Swapping side chains in a nanobody against TsaE

Target, the tRNA threonylcarbamoyladenosine biosynthesis protein TsaE: MIPDFTMKRKTKNARETKALAKQILKNHPKHKIWLLYGDLGAGKTTFVKGLGRALGLRESQIKSPTFTFVVEFEPLIHYDLYRLDALDDLTLELLNEHLATGKRVVIEWPEKIERHLTLPHLKIRFSHEGGDQRSIEIS

Starting nanobody: EVQLVESGGGLVQTGGSLRLSCTASGSISSISAMGWYRQVPGTQYELVAGIYSDGLTSYEDSVKGRFTISRDNAKNTLYLQMNSLKPEDTGMYYCAGQDSSGETSSWGQGTQVTVSS

Modelled complex:
Amino acid sequence: MIPDFTMKRKTKNARETKALAKQILKNHPKHKIWLLYGDLGAGKTTFVKGLGRALGLRESQIKSPTFTFVVEFEPLIHYDLYRLDALDDLTLELLNEHLATGKRVVIEWPEKIERHLTLPHLKIRFSHEGGDQRSIEIS
Amino acid sequence: EVQLVESGGGLVQTGGSLRLSCTASGSISSISAMGWYRQVPGTQYELVAGIYSDGLTSYEDSVKGRFTISRDNAKNTLYLQMNSLKPEDTGMYYCAGQDSSGETSSWGQGTQVTVSS
């Protein structure tokens, strides 16, 4: 069985993590669904700031919507499912509506919804490497 | 469908070098990512090195600093320069391309690399 093509990158700081988001966007123009895995502080929201800036947003607009679960921008819909206890019908319906728009949807903490995704998606896994360094795997 | 053919494998002593080539039957300029995989008999395949069309590279930790992946879109060829070879680098090496949807759509026949003590 052929394993998934996985790009492994290390970043030294937040600036490099943001720059990587732009490079990944350029190389994956057809992947509209981005799933971001990793522990608290592993770089997911920093990465989303880089992605948002590449799509024309200001970084100051981009904060993880931990309590509201989702925030919509014109080029980007940003979910944070960290506090989601159980996937309810309303949340799933909203997600399906967003997926149907064709807008890029980025989802932090996607574990509870990943089994509901049948559309092509990008999986991005963040790990600490000590200090400001991060290990980022894209598949 | 682009067909891929690996070459350049062989028998080499520890510390030696080999350069693998992967020649495509058509243009690789539109293939978003390409990579080299290897399999030691009885084990899983592993991605050794990858390269995006814009030149961004990825390496497994065990080969970083020793192996260099490159692509020449004009020649429709992917390369893997392998230096400081070790016995644990022994295996069958394959090249593969990833289409714009992220699926690995091509897989060559492979080329054997054998590193002797």
């Amino acid at each position: 069985m052929i394993p998934d093509f996985t790009m492994k990158r290390k970043t030294k700081n937040a600036r490099e993590t943001k720059a990587l988001a732009k490079q990944i966007l350029k190389n994956h123009p057809k992947h509209k669904i981005w799933l971001l895995y990793g522990d608290l502080g592993a770089g997911k929201t920093t990465f989303v700031k880089g992605l948002g800036r590449a799509l024309g947003l200001r970084e100051s607009q981009i904060k993880s919507p931990t309590f509201t679960f989702v925030v919509e921008f014109e080029p980007l819909i940003h979910y944070d499912l960290y506090r989601l206890d159980a996937l309810d019908d309303l949340t799933l319906e909203l997600l399906n509506e967003h997926l149907a728009t064709g807008k890029r949807v980025v989802i932090e903490w996607p574990e509870k919804i990943e089994r509901h995704l049948t559309l092509p998606h990008l999986k991005i896994r963040f790990s600490h490497e000590g200090g400001d360094q991060r290990s980022i795997e894209i598949s | 469908e682009v067909q891929l053919v690996e070459s350049g494998g062989g028998l080499v002593q520890t510390g030696g070098s080999l350069r693998l080539s992967c020649t495509a039957s058509g243009s690789i300029s539109s293939i978003s990512a390409m990579g080299w995989y290897r399999q030691v008999p009885g084990t899983q395949y592993e991605l050794v090195a990858g390269i995006y069309s814009d030149g961004l590279t990825s390496y497994e930790d065990s080969v970083k600093g020793r192996f260099t992946i490159s692509r020449d879109n004009a020649k429709n060829t992917l390369y893997l320069q392998m230096n400081s070879l070790k016995p644990e680098d022994t295996g069958m090496y394959y090249c593969a391309g990833q289409d714009s949807s992220g699926e690995t759509s091509s897989w060559g026949q492979g080329t054997q690399v054998t590193v002797s003590s």

The site takes in the target's N-terminal loop and strand (Ile2 to Arg9), a helix bearing Gln23, Ile24 and Asn27, and the following loop (His28 to His31). Numbering is sequential along each chain, and residues belong to the binder unless assigned to the target. All structures and binding effects here are computed, not measured, and may be mistaken. Each design is compared with the baseline, the best sequence so far.

Q: Which way does p.Gly50Met + p.Gly97Tyr move binding?

A: Neither way, by prediction, so the baseline stays. In CDR2, Gly50 only grazes target Phe5 and Met7, whereas methionine rests against both and target Thr6. Tyr97 in CDR3 just reaches target Phe5, and Thr104 loses contact with target Ile2. The added packing brings no net benefit.

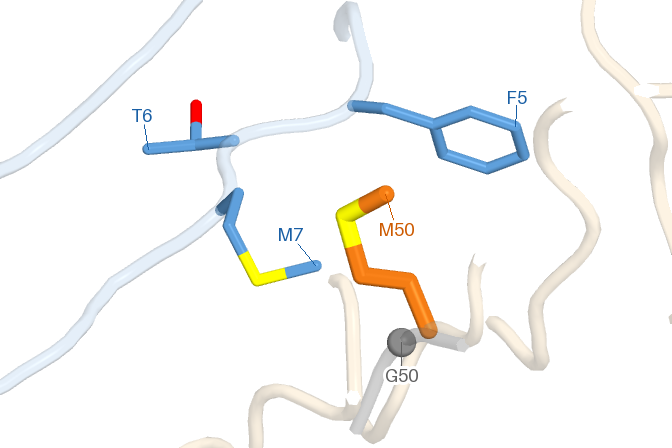
The p.Gly50Met swap, with the old residue gray, the new one orange, and target Phe5, Thr6 and Met7 blue. These views use one predicted model apiece and draw its polar contacts as dashes; the text goes by what most predictions agree on, which may be fewer bonds.

Q: Is p.Ser58Asp + p.Ser100Thr predicted to improve on the baseline?

A: No, it is a large step backward, with no reliable pose. Ser58 in CDR2 lies against target Met7 and hydrogen-bonds to the backbone of target Lys8. Aspartate trades its hydroxyl for a charge, which may suit that backbone poorly, though the swap at peripheral Ser100 could contribute.

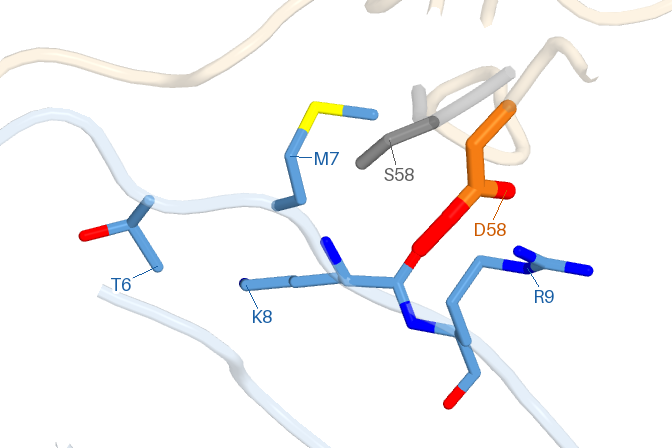
The p.Ser58Asp swap beside target Thr6 to Arg9.

Q: How does p.Asp54Glu + p.Thr57Glu look for binding?

A: Very poor: predicted binding falls sharply, and the binder's placement becomes uncertain. In the baseline's CDR2, Asp54 hydrogen-bonds to target Asn27, and Thr57 makes a backbone hydrogen bond to target Arg9. Glu54 keeps the charge but may overreach its partner.

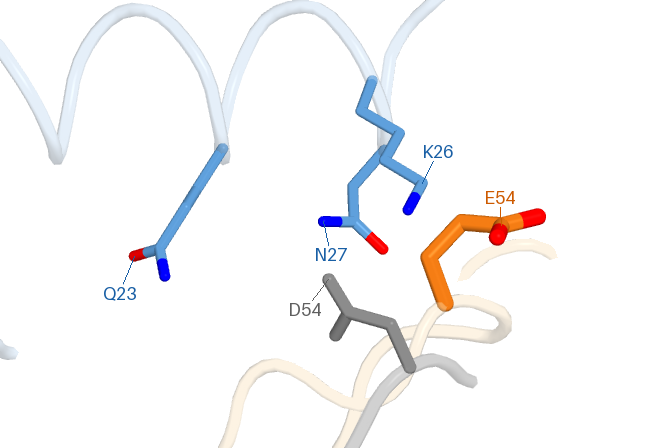
The p.Asp54Glu swap near target Gln23, Lys26 and Asn27.

Q: Should p.Ser32Ile + p.Thr57Glu be considered a gain-of-binding design?

A: No, it is predicted to lose binding. Ile32 in CDR1 skims target Asn27 as serine does, and Glu57 keeps the backbone bond to target Arg9, so the contacts do not explain the loss. Since a pose survives with Glu57, Glu54 may account for the previous, steeper fall.

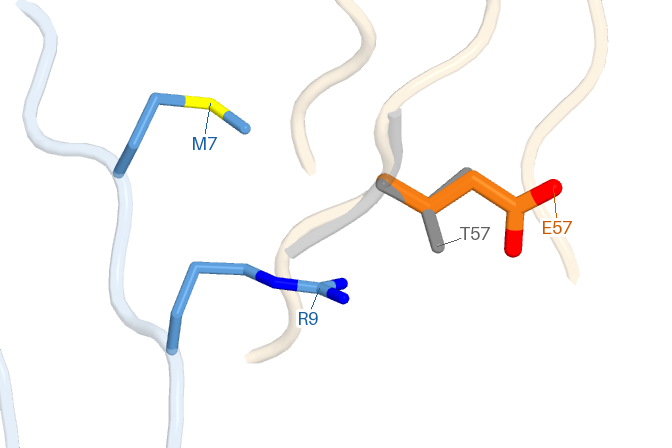
The p.Thr57Glu swap with target Met7 and Arg9.

Q: Is p.Tyr52Phe + p.Thr104Arg a help, a hindrance or neither?

A: A major predicted hindrance, leaving no dependable pose. Tyr52 in CDR2 sits among target Met7, Ile24, Asn27 and His28, hydrogen-bonding to the histidine. Phenylalanine lacks the hydroxyl for such a bond, while Arg104 puts a long, charged chain where threonine meets target Ile2. Either could be costly.

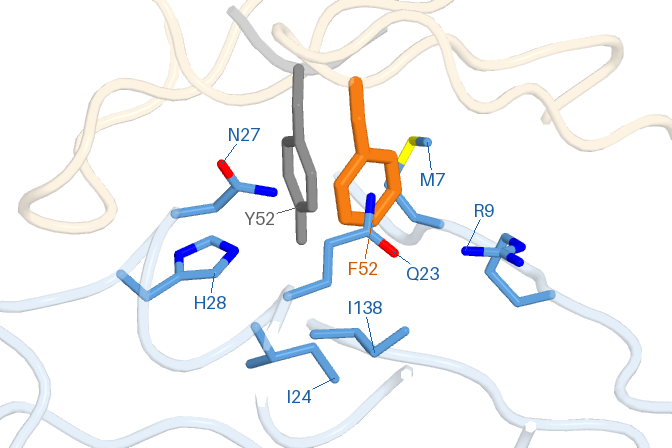
The p.Tyr52Phe swap among target Met7, Ile24, Asn27 and His28.

Q: In which direction does binding shift with p.Gly35Arg + p.Ser101Arg?

A: Steeply downward in the prediction, with no trustworthy pose. Gly35 in CDR1 lies close to target Phe5, where arginine may not fit. Ser101 in CDR3 makes a backbone hydrogen bond to target His31, which extra bulk might disturb.

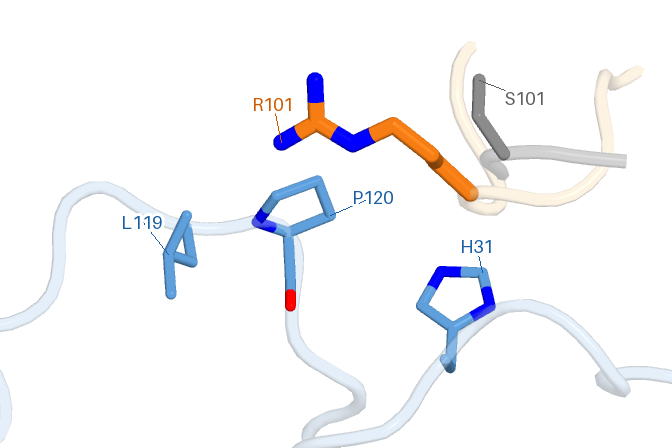
The p.Ser101Arg swap, overlaid on the earlier pose, near target His31, Leu119 and Pro120.

Q: Would p.Gly50Met + p.Ser105Lys be an improvement?

A: Yes, a predicted improvement, and it becomes the baseline. Met50 again spans target Phe5, Thr6 and Met7, apparently filling space that glycine leaves empty. Framework Tyr37 now meets target Phe5 and Ser53 hydrogen-bonds to target Asn27, although Tyr52 loses its packing against target His28. Position 105 in CDR3 has no lasting contact before or after. Since Met50 gives no gain alongside Tyr97, it cannot take sole credit.

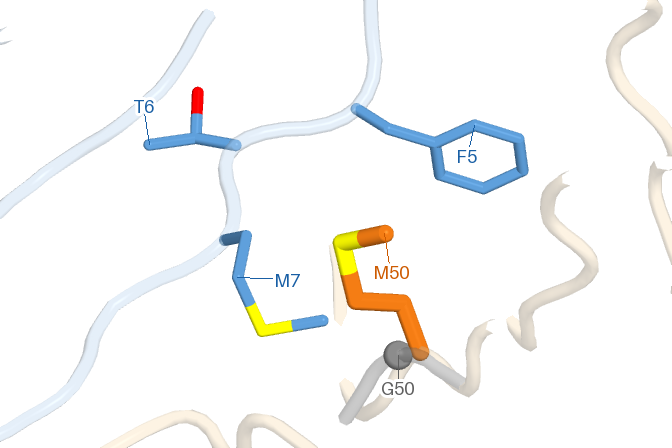
The p.Gly50Met swap beside target Phe5, Thr6 and Met7.

Q: What is the outlook for p.Met50Gly + p.Leu56Asp?

A: Very poor: modelled binding deteriorates greatly, and no clear pose emerges. The design removes Met50's packing and replaces Leu56 in CDR2, which lies against target Met7, Arg9 and Gln23. Despite the nearby arginine, that spot may need a hydrophobic surface more than a negative charge.

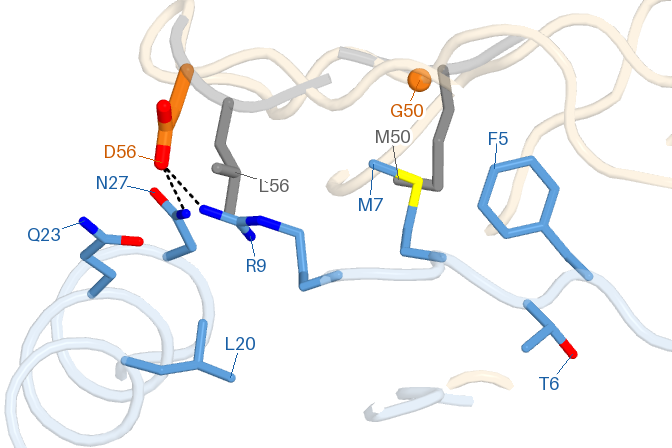
The p.Met50Gly + p.Leu56Asp swaps with target Phe5, Met7, Arg9 and Gln23.

Q: Does p.Ala96Ser + p.Ser101Thr count as a gain of binding?

A: No, a heavy loss is predicted, and the pose is uncertain. In the baseline's CDR3, Ala96 brushes target Ile2 and Phe5, and Ser101 brushes target His31. A hydroxyl at 96 may suit its nonpolar neighbours badly, but such light contacts explain little.

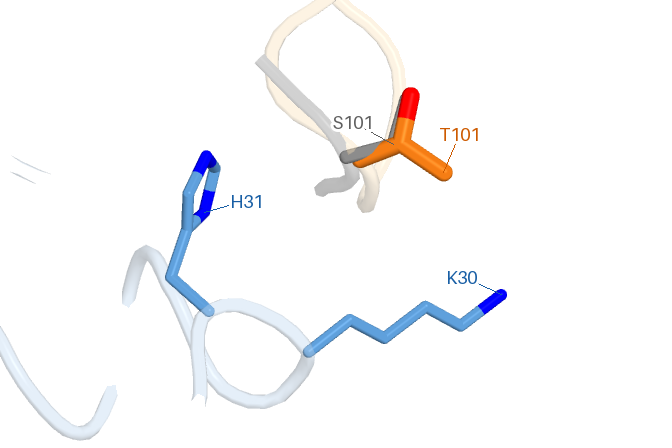
The p.Ser101Thr swap, laid onto the earlier pose, beside target Lys30 and His31.

Q: What is the verdict on p.Gly35Leu + p.Ser101Thr: help, hindrance or neither?

A: A severe predicted hindrance, with no reliable placement. Leucine, like arginine, may crowd the space that Gly35 leaves beside target Phe5. However, both designs that enlarge Gly35 also replace Ser101 near target His31, so the effects cannot be separated.

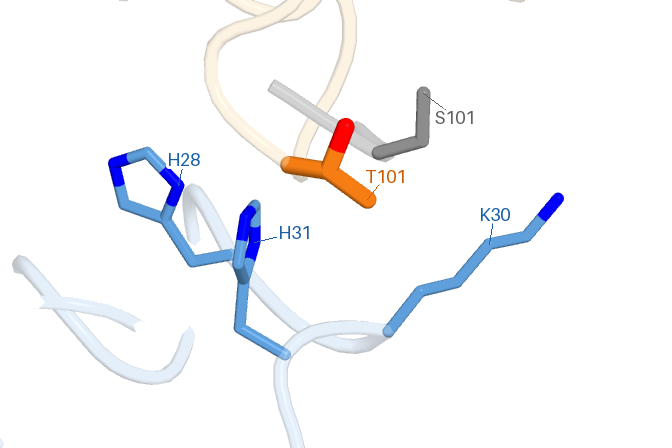
The p.Ser101Thr swap, superimposed on the earlier pose, with target His28, Lys30 and His31.

Q: Which way does binding go with p.Ser32Arg + p.Gly102Ser?

A: Upward, by prediction, and both swaps join the baseline. Where Ser32 hardly reaches target Asn27, arginine lies against both Asn27 and His28 of the target. Its length may supply reach that isoleucine lacks. Ser102 gives up glycine's faint contact with target His31, while Lys105 gains a salt bridge to target Asp4, which may also help.

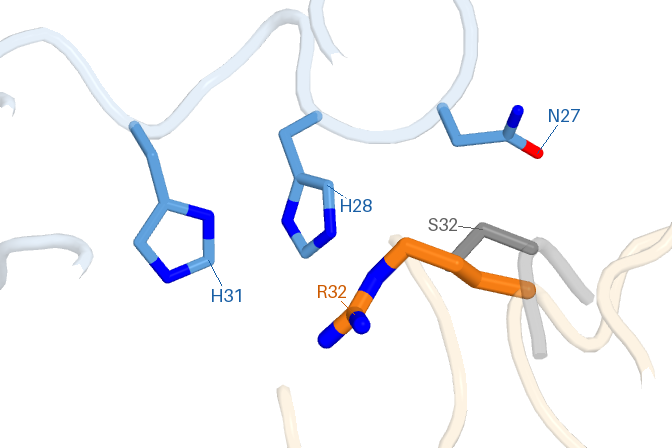
The p.Ser32Arg swap near target Asn27, His28 and His31.

Q: Is p.Thr57Leu + p.Glu103Ser expected to beat the baseline?

A: No, it is a long step backward, without a convincing pose. Thr57's bond to target Arg9 involves backbone, but its branched side chain may favor the extended shape needed, more than leucine or glutamate does. Removing Glu103's charge near target His31 could also matter.

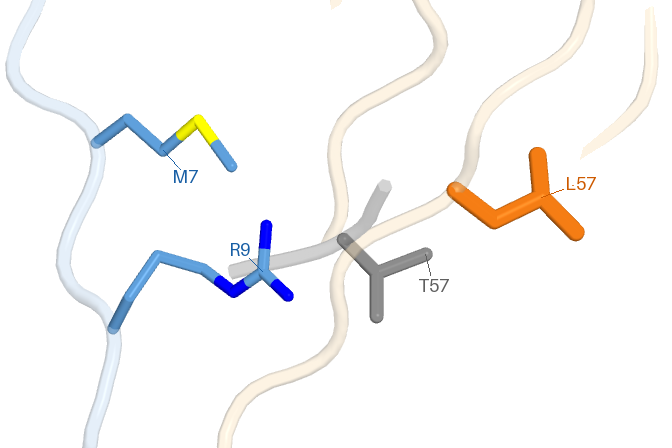
The p.Thr57Leu swap beside target Met7 and Arg9.

Q: How does binding look with p.Gly97Ala + p.Ser100Asp?

A: Promising: predicted binding improves, and both CDR3 swaps are kept. Ala97, like glycine, only grazes target Phe5. Asp100 keeps serine's light contact with target Lys30, whose charge it may complement, and also skims target Asn27 and Pro29. Glu103 gains a hydrogen bond to target His31 and Lys105 settles against target Phe5, suggesting a better-seated loop.

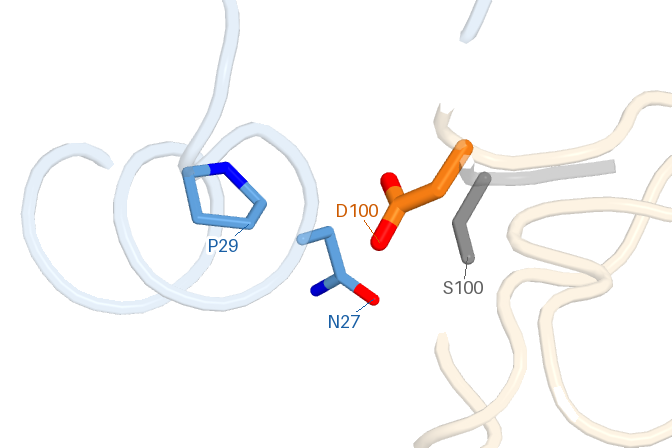
The p.Ser100Asp swap with target Asn27 and Pro29.

Q: Is p.Arg32Ser + p.Leu56Asp a gain-of-binding design?

A: No, predicted binding drops greatly, and the pose is unresolved. The design gives up Arg32's reach to target Asn27 and His28, and Leu56's nonpolar cover over target Met7. Both designs with Asp56 fare badly, but each also undoes an adopted swap.

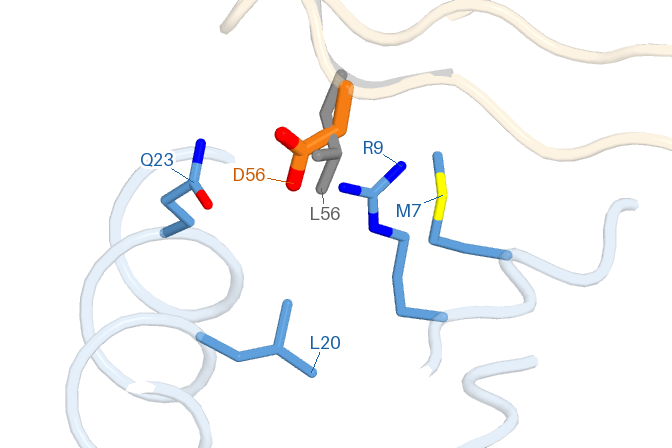
The p.Leu56Asp swap, overlaid on the earlier pose, among target Met7, Arg9, Leu20 and Gln23.

Q: Does p.Ala33Gly + p.Lys105His help, hinder or do neither?

A: It hinders strongly in the prediction, leaving no dependable pose. Ala33 in CDR1 and Lys105 both rest against target Phe5. Losing alanine's methyl group and lysine's flexible chain may loosen the enclosure around that ring.

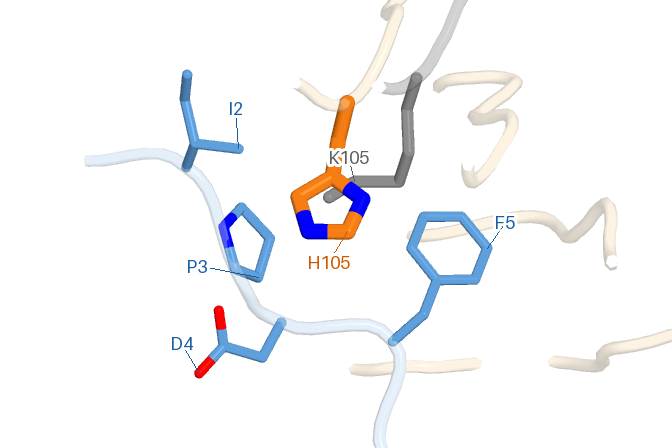
The p.Lys105His swap beside target Ile2 to Phe5.

Q: In which direction does p.Tyr52Met + p.Asp100Glu take binding?

A: Far downward, by prediction. Met52 still meets target Met7 and Asn27 but loses target Ile24 and His28, hydrogen bond included. Glu100 retains only a light touch on target Lys30, and framework Tyr45 gains contact with target Pro3. Together with the Phe52 design, this suggests that both ring and hydroxyl matter, though neither swap is tested alone.

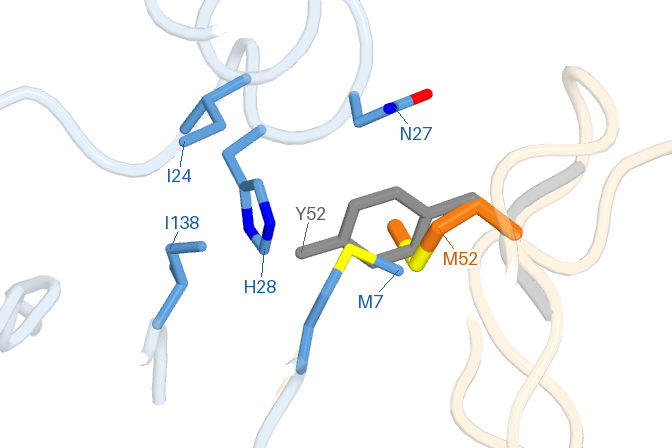
The p.Tyr52Met swap among target Met7, Ile24, Asn27 and His28.

The best design overall carries p.Ser32Arg + p.Gly50Met + p.Gly97Ala + p.Ser100Asp + p.Gly102Ser + p.Ser105Lys. It is predicted to bind far better than the start, with a confidently modelled interface.

Final nanobody: EVQLVESGGGLVQTGGSLRLSCTASGSISSIRAMGWYRQVPGTQYELVAMIYSDGLTSYEDSVKGRFTISRDNAKNTLYLQMNSLKPEDTGMYYCAAQDDSSETKSWGQGTQVTVSS

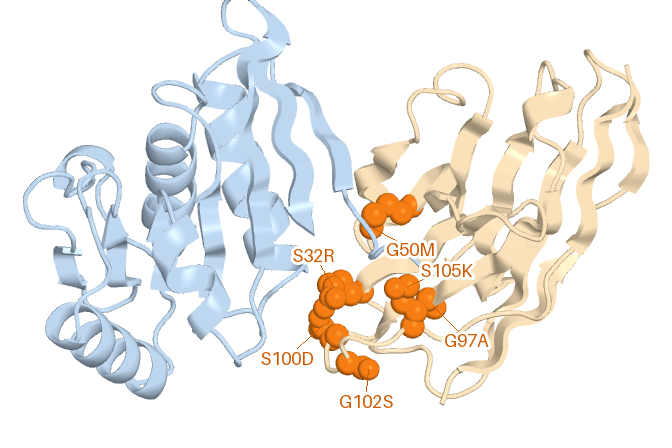
The final complex, with the target pale blue, the binder pale orange and the changed side chains as orange spheres.

The predictions favor a binder that surrounds target Phe5 with aromatic and aliphatic surfaces, supplied by Ala33, Tyr37, Leu47, Met50, Ala96, Gln98 and Lys105, while Tyr45 and Trp107 cover target Ile2. Along the target's strand, they favor hydrophobic Leu56, with Thr57 and Ser58 making hydrogen bonds involving backbone. At the helix and following loop, they favor tyrosine at 52, short acidic side chains at 54 and 100, a long arginine at 32 and glutamate at 103.

Because the swaps come in pairs, what to avoid is an inference: bulk at 35 or 101, aspartate at 56 or 58, replacing Tyr52 or Thr57, and thinning the packing around target Phe5.